# Designing an antibody Fv against YghG

The target is lipoprotein YghG from Escherichia coli.

Target sequence: CASHNENASLLAKKQAQNISQNLPIKSAGYTLVLAQSSGTTVKMTIISEAGTQTTQTPDAFLTSYQRQMCADPTVKLMITEGINYSITINDTRTGNQYQRKLDRTTCGIVKA

Starting Fv, numbered sequentially along each chain: VH: QVQLVQSGAEVKKPGASVKVSCKGSGYTFTDSKIHWVRQAPGQRLEWIGEIQPEDGGTRYNQKFKGRVTLTVDISASTAYMELSSLRSEDTAVYYCARFDYREAAFDIWGQGTLVTVSS VL: DVVMTQSPLSLPVTPGEPASISCRSSQSLLADNGYNFLNWYLQKPGQSPQLLIYGASDRASGVPDRFSGSGSGTDFTLKISRVEAEDVGVYYCMQNLYDPPTFGQGTKVEIK

Predicted complex (target, then binder):
Amino acid sequence: CASHNENASLLAKKQAQNISQNLPIKSAGYTLVLAQSSGTTVKMTIISEAGTQTTQTPDAFLTSYQRQMCADPTVKLMITEGINYSITINDTRTGNQYQRKLDRTTCGIVKA
Amino acid sequence: QVQLVQSGAEVKKPGASVKVSCKGSGYTFTDSKIHWVRQAPGQRLEWIGEIQPEDGGTRYNQKFKGRVTLTVDISASTAYMELSSLRSEDTAVYYCARFDYREAAFDIWGQGTLVTVSS
Amino acid sequence: DVVMTQSPLSLPVTPGEPASISCRSSQSLLADNGYNFLNWYLQKPGQSPQLLIYGASDRASGVPDRFSGSGSGTDFTLKISRVEAEDVGVYYCMQNLYDPPTFGQGTKVEIK
Repeated sequence: CASHNENASLLAKKQAQNISQNLPIKSAGYTLVLAQSSGTTVKMTIISEAGTQTTQTPDAFLTSYQRQMCADPTVKLMITEGINYSITINDTRTGNQYQRKLDRTTCGIVKA
Repeated sequence: QVQLVQSGAEVKKPGASVKVSCKGSGYTFTDSKIHWVRQAPGQRLEWIGEIQPEDGGTRYNQKFKGRVTLTVDISASTAYMELSSLRSEDTAVYYCARFDYREAAFDIWGQGTLVTVSS
Repeated sequence: DVVMTQSPLSLPVTPGEPASISCRSSQSLLADNGYNFLNWYLQKPGQSPQLLIYGASDRASGVPDRFSGSGSGTDFTLKISRVEAEDVGVYYCMQNLYDPPTFGQGTKVEIK
């Protein structure tokens, strides 16, 4: 049998490539600008759009995004295969950074 | 047991400053933001600001324009709120609260600190 | 700022009877992913607030199932199926989708 780490690393690379093909993606005043892999991690970078037109706080956006991703069948499959996601918002208005990690633990059963 | 324990009541004169402490225990202090909320007598709750303990990053309600400063002492697992140039309308109970990112809500609150501003 | 409006502001109740509290926001609290950023808190006499409901309808840990939340967008309701003496206090709705987070006026529930 193939190593689960080797499979997960290949899946993370493919997942990051698939996401990257559709970038940039804008939603709710935030833009996903980068998706990369590092080992078994898919690293996703989001920036806040300038101005008062941003409709959600960074924490509200990350909470919504995490709930959406953890419910997605593809993301569930990737996590089951040993992939995790590191999501970072760089808030250009304040210079603050917000980060979430999605894995088996953080995407558990979500009544959320 | 997760707790936030605040410093005791304060009586201040107009123009002075007050610094309220909020000590977290029973959880990893750097894992969660601390928010500050106040309640003046007979008034609704009012959000003051937030601080991320890990890097000290802050956000403030614009209403408090430069009068509030939020800080943390990670080694003491304690957050602080300092409010300067006090006025009588700043008389309120000041709460700290832990933000739970999964619920997007304040799941643990301190017991509150009464700050009274009078001549 | 998003204005949160509660009704009624005072709610005398008889133990064992149901109670219902309404909350209306000046802007929709429904995020693009279907999550409502509406929380309910209870402040019992002499105590700090405690979380009852998050996401408009999900009960926080330890909250009895006689409490339920409903609604979406701009109109939300908190219901208590059978009021008990320990349920007295002031109930607040809160939004945290838009900066700054804002609270309703409160609904004082008391035994008549």

Every structure and binding effect described here is inferred by computation, not measured.

## CDR-H3 and the surrounding loops

Round 1. What happens when heavy-chain R102E reverses a charge in CDR-H3 and light-chain F37W enlarges a ring in CDR-L1?

Prediction: The variant scores as poorly as the starting design. Neither can be placed reliably on the target, so there are no contacts to compare. The starting design remains the current lead.

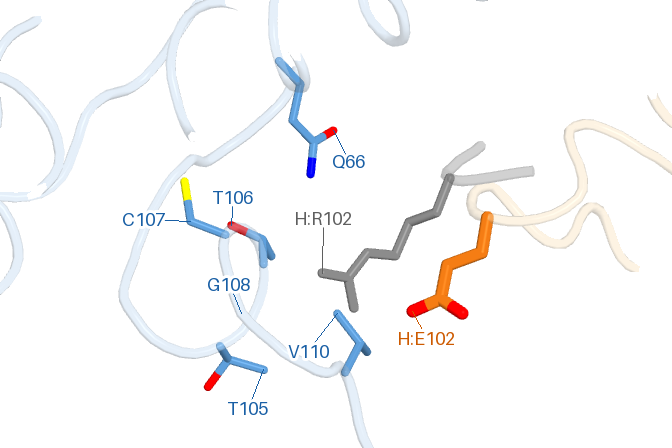
Heavy-chain R102E near target Gln66, Thr105 and Val110, with the old side chain gray, the new one orange and target residues blue. Here and below, any dashes link polar atoms that lie close in one sampled model; the description keeps to bonds found in a majority of the models.

Round 2. What about light-chain F37L, which removes that ring, with light-chain L97R, which puts a positive charge in CDR-L3?

Prediction: This pair is expected to bind no better than the current lead. The Fv still has no well-defined position, and both changes are dropped.

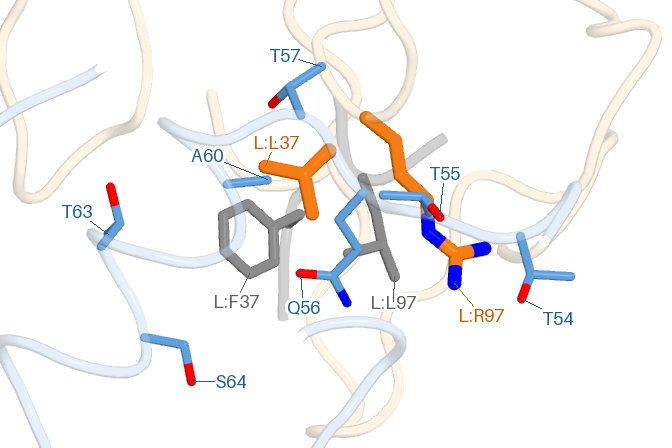
Light-chain L97R and F37L near target Gln56, Thr57, Ala60 and Ser64.

Round 3. Heavy-chain K33Q removes a charge from CDR-H1, heavy-chain T58A trims CDR-H2, and light-chain N33F adds a ring to CDR-L1. How do they fare together?

Prediction: They score level with the current lead and are set aside. No dependable binding mode appears, although a shared result cannot tell us what each change would do alone.

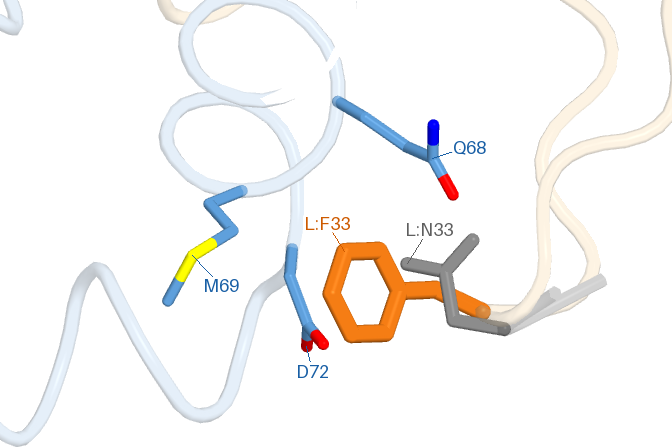
Light-chain N33F near target Gln68, Met69 and Asp72, with the old binder laid onto the new pose.

Round 4. Suppose heavy-chain R102N takes an arginine out of CDR-H3, light-chain Y98R puts one into CDR-L3, and light-chain F37W accompanies them. What follows?

Prediction: The combination makes no difference in silico. Moving a positive charge between loops leaves the placement uncertain, and the current lead stands.

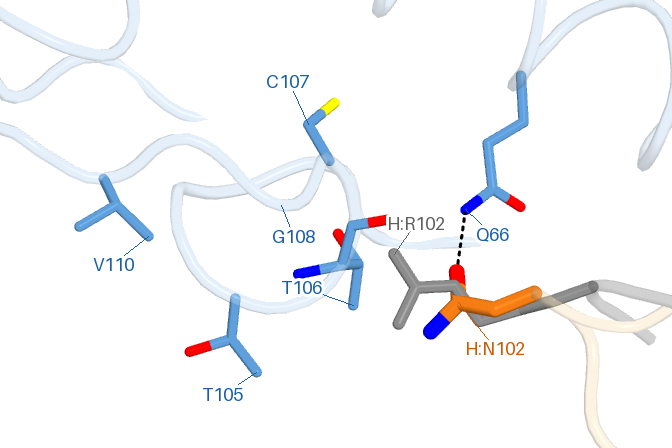
Heavy-chain R102N near target Gln66, Thr105 and Val110.

## The light-chain loops and CDR-H3

Round 5. What is the effect of removing negative charge, through light-chain D32T in CDR-L1 and light-chain D58I in CDR-L2?

Prediction: Binding is expected to stay just as poor. There is still no trustworthy interface to interpret, and both aspartates stay.

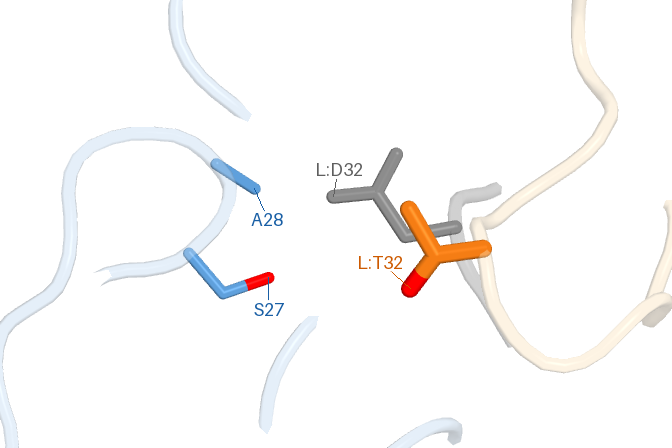
Light-chain D32T beside target Ser27 and Ala28.

Round 6. How does the Fv respond to light-chain N33K, which adds a long, positive side chain, and light-chain Y98S, which trades a ring for a small polar group?

Prediction: It scores neither above nor below the current lead. Its orientation on the target remains unresolved, and neither change is kept.

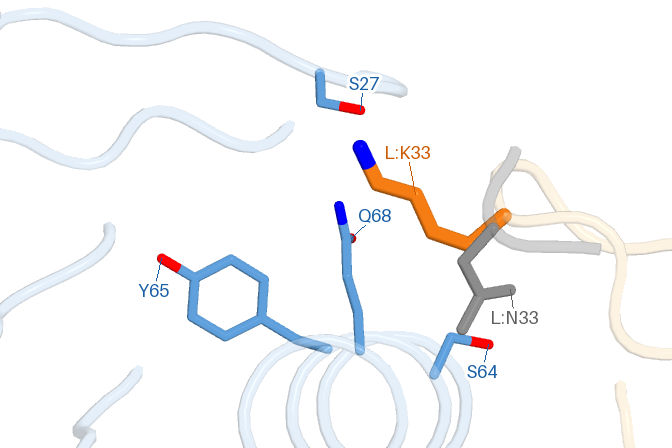
Light-chain N33K near target Ser27, Ser64, Tyr65 and Gln68.

Round 7. Heavy-chain Y101I puts a branched aliphatic residue in CDR-H3, while light-chain N33F and Y35E put a ring and an acid in CDR-L1. What do you expect?

Prediction: The variant outperforms the current lead in silico and takes its place. A defined interface now appears, centered on a target helix. Heavy-chain Ile101 makes a backbone hydrogen bond to target Thr63 and rests against target Arg100. Light-chain Phe33 lies against target Gln68, while light-chain Glu35 hydrogen-bonds to target Ser64 and nestles against both it and target Arg67.

An acid plausibly suits that hydroxyl and positive charge, and a ring can cover a glutamine's side chain. Still, no single change can claim the gain. Light-chain N33F also appears in round 3 with no improvement, so any benefit from it seems to depend on its company.

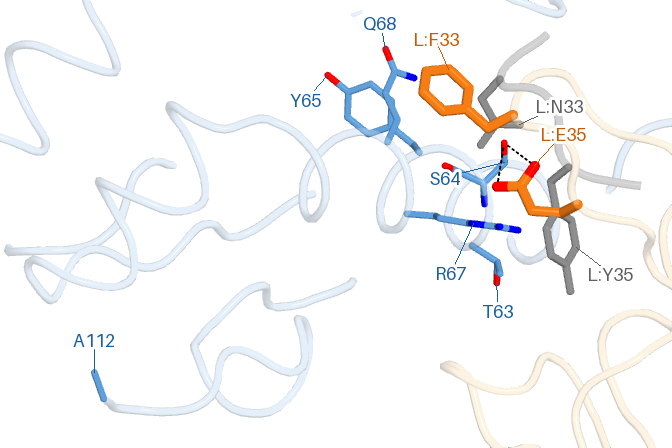
Light-chain N33F and Y35E beside target Ser64, Tyr65, Arg67 and Gln68.

## The heavy-chain loops

Round 8. What comes of shrinking a CDR-H2 residue with heavy-chain T58A while enlarging a CDR-H3 residue with heavy-chain A104V?

Prediction: The pair is predicted to be helpful, and both changes enter the current lead. Heavy-chain Ala104 only grazes target Thr63, whereas valine sits firmly against it. Heavy-chain position 58 keeps its hydrogen bond to target Asn96, a backbone interaction that needs no threonine hydroxyl.

Elsewhere, heavy-chain Gln52 gains a hydrogen bond to the backbone of target Gln97 and contact with target Tyr98, and light-chain Glu35 forms a salt bridge with target Arg67. Valine filling a small gap is a reasonable explanation, but the changes are not tested separately.

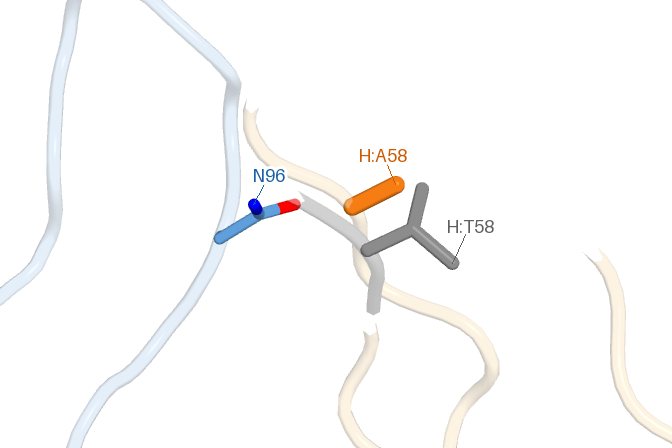
Heavy-chain T58A beside target Asn96.

Round 9. What if heavy-chain K33Q and R102T replace positive residues in CDR-H1 and CDR-H3 with neutral, polar ones?

Prediction: This is expected to be a far weaker binder, and it is discarded. The Fv can no longer be placed with confidence. In the current lead, heavy-chain Lys33 forms a salt bridge with target Asp59 and lies along target Tyr98, while heavy-chain Arg102 merely brushes target Thr63.

Glutamine cannot replace that charge pairing, making the lysine the likelier loss. This would also fit round 3, though neither round isolates heavy-chain K33Q.

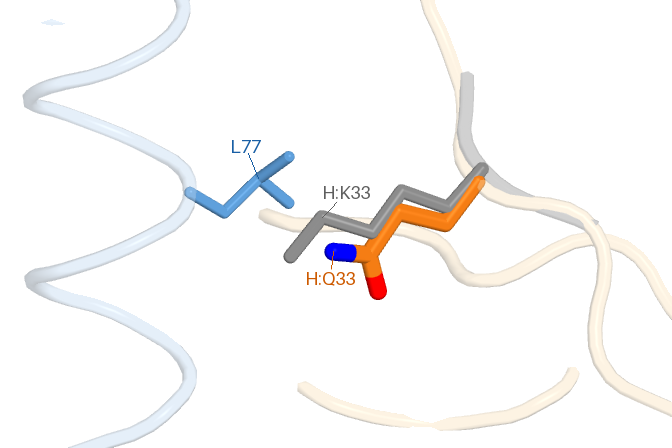
Heavy-chain K33Q near target Leu77, with the old binder laid onto the new pose.

Round 10. How do rings fare in CDR-H2 and CDR-H3, introduced by heavy-chain Q52H and V104F?

Prediction: The variant scores below the current lead, which is retained. Heavy-chain His52 has no lasting contact where glutamine reaches target Gln97 and Tyr98. Heavy-chain Phe104 spreads beyond target Thr63 onto Asp59 and Ala60, but its neighbors let go. Hydrogen bonds vanish from heavy-chain Glu50 to target Tyr98 and from heavy-chain Ile101 to target Thr63, and heavy-chain Phe99 leaves target Asp59.

The bulky phenylalanine may wedge the surfaces apart, although the histidine could share the blame.

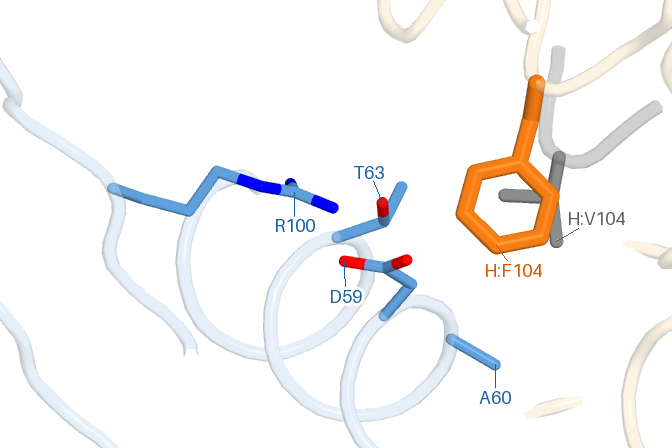
Heavy-chain V104F near target Asp59, Ala60, Thr63 and Arg100.

## CDR-H2 and the light-chain loops

Round 11. Heavy-chain Q52M exchanges an amide for a thioether, and light-chain L97V shortens a CDR-L3 side chain. What is the result?

Prediction: The pair is predicted to be roughly harmless, but is not carried forward. Light-chain Val97, like leucine, touches target Gln56 and shares a backbone-to-backbone hydrogen bond with target Thr57. Heavy-chain Met52 loses the glutamine's contacts, while light-chain Asp32 settles against target Ala28 and hydrogen-bonds to its backbone.

Either the glutamine's contacts matter little or the new ones compensate. The first reading would point toward the phenylalanine as the problem in round 10.

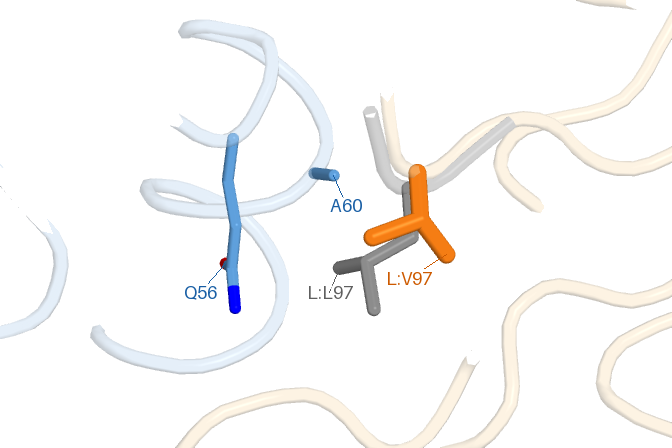
Light-chain L97V beside target Gln56 and Ala60.

Round 12. What do two aspartates do, with heavy-chain E54D in CDR-H2 and light-chain A31D in CDR-L1?

Prediction: This design is expected to be a stronger binder and becomes the current lead. Light-chain Ala31 only skims target Gln56 and Ser64, but aspartate hydrogen-bonds to that serine. Light-chain Phe33 also reaches target Phe61, while heavy-chain Gln52 slips off target Tyr98.

Neither acid at heavy-chain position 54 engages the target steadily. The carboxylate meeting the serine hydroxyl is therefore the more plausible cause, though it is not isolated.

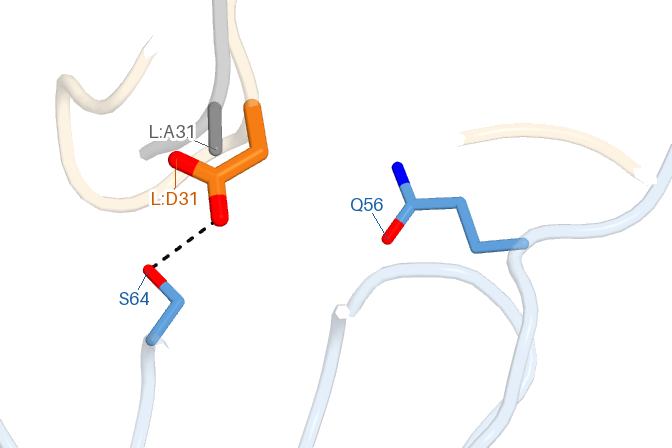
Light-chain A31D beside target Gln56 and Ser64.

Round 13. And what do two leucines do, with heavy-chain G57L in CDR-H2 and light-chain F37L in CDR-L1?

Prediction: They underperform by a wide margin in silico, so neither is kept. Light-chain Phe37 covers target Ala60 and Ser64, but leucine reaches only the alanine. Heavy-chain Leu57 presses on target Asn96, which glycine scarcely meets, yet the neighboring heavy-chain Ala58 loses its backbone hydrogen bond there.

Also gone are the hydrogen bond from heavy-chain Glu50 to target Tyr98 and the backbone bond between heavy-chain Arg102 and target Arg67. New contacts, from that heavy-chain arginine to target Ile109 and from light-chain Asp32 to target Ala28, do not make up the difference. Crowding in CDR-H2, poorer coverage of the helix, or both may be responsible.

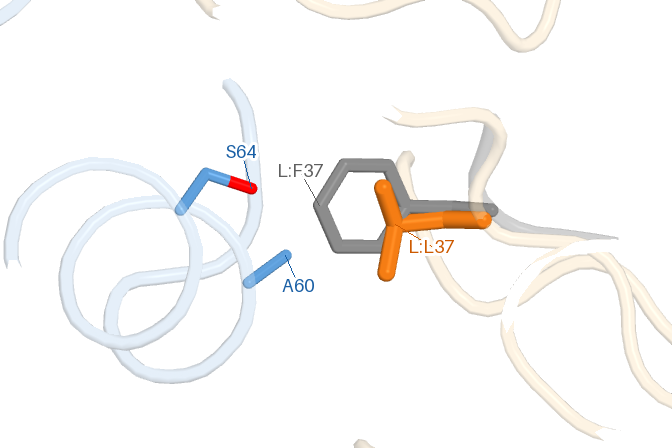
Light-chain F37L beside target Ala60 and Ser64.

## CDR-H3 and CDR-L1 along the helix

Round 14. What happens when heavy-chain I101F introduces a ring and light-chain F33Y adds a hydroxyl to an existing one?

Prediction: The variant scores about level with the current lead, which stays. Heavy-chain Phe101 preserves isoleucine's backbone hydrogen bond to target Thr63 and its contact with target Arg100. Light-chain Tyr33 still meets target Ser64, Tyr65 and Gln68, but no longer Phe61.

Heavy-chain Gln52 regains target Tyr98, while light-chain Tyr98 and Asp99 lose their hold on target Thr55. Both changed positions seem to tolerate some variation among large, mostly hydrophobic residues.

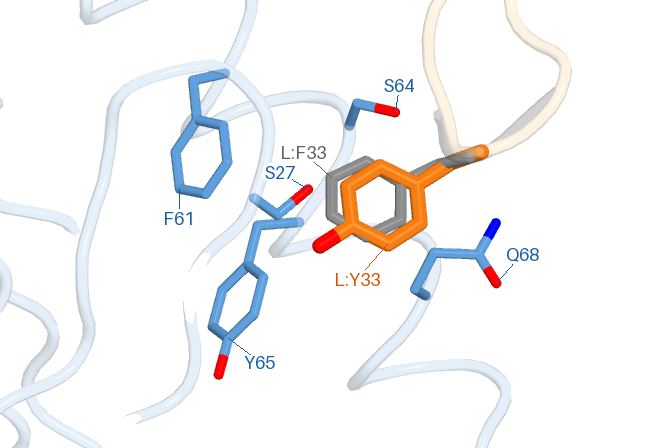
Light-chain F33Y near target Phe61, Ser64, Tyr65 and Gln68.

## The whole interface

The best design comes from round 12 and carries heavy-chain E54D, T58A, Y101I and A104V with light-chain A31D, N33F and Y35E. It is expected to be a far stronger binder than the starting Fv, although confidence in its modelled interface is only moderate.

Best design: VH: QVQLVQSGAEVKKPGASVKVSCKGSGYTFTDSKIHWVRQAPGQRLEWIGEIQPDDGGARYNQKFKGRVTLTVDISASTAYMELSSLRSEDTAVYYCARFDIREVAFDIWGQGTLVTVSS VL: DVVMTQSPLSLPVTPGEPASISCRSSQSLLDDFGENFLNWYLQKPGQSPQLLIYGASDRASGVPDRFSGSGSGTDFTLKISRVEAEDVGVYYCMQNLYDPPTFGQGTKVEIK

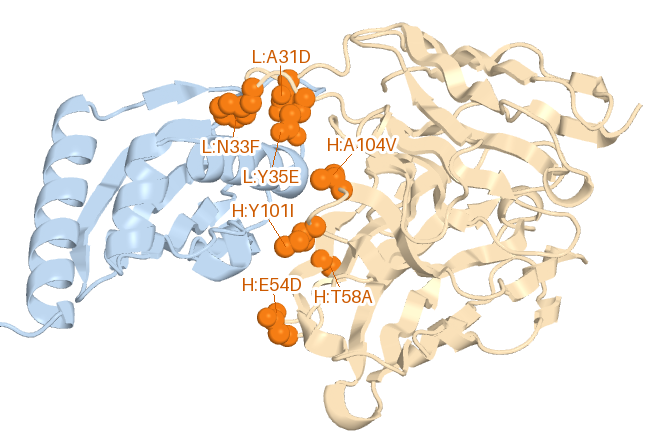
The final complex, with the target pale blue, the binder pale orange and side chains that differ from the start as orange spheres.

So what does YghG want from a binder? The predictions favor close coverage of its helix from Asp59 to Gln68. On the light chain, that means acids at 31 and 35, facing target Ser64 and Arg67 respectively, and aromatic rings at 33 and 37. On the heavy chain, it means lysine at 33 for target Asp59, a hydrophobic residue such as isoleucine or phenylalanine at 101 against target Arg100, and a compact one such as valine at 104 against target Ala60 and Thr63.

Beside the helix, the favored design hydrogen-bonds heavy-chain Glu50 to target Tyr98, despite the like charge of nearby target Asp59. Backbone hydrogen bonds link heavy-chain Ala58 to target Asn96, and light-chain Leu97 and Asp99 to target Thr57 and Thr55, while light-chain Tyr98 covers target Thr54 through Gln56.

Because the changes come in groups, these preferences remain inferences. With that caution, the predictions favor avoiding a neutral residue at heavy-chain 33, bulk at heavy-chain 57 or 104, and loss of the ring at light-chain 37.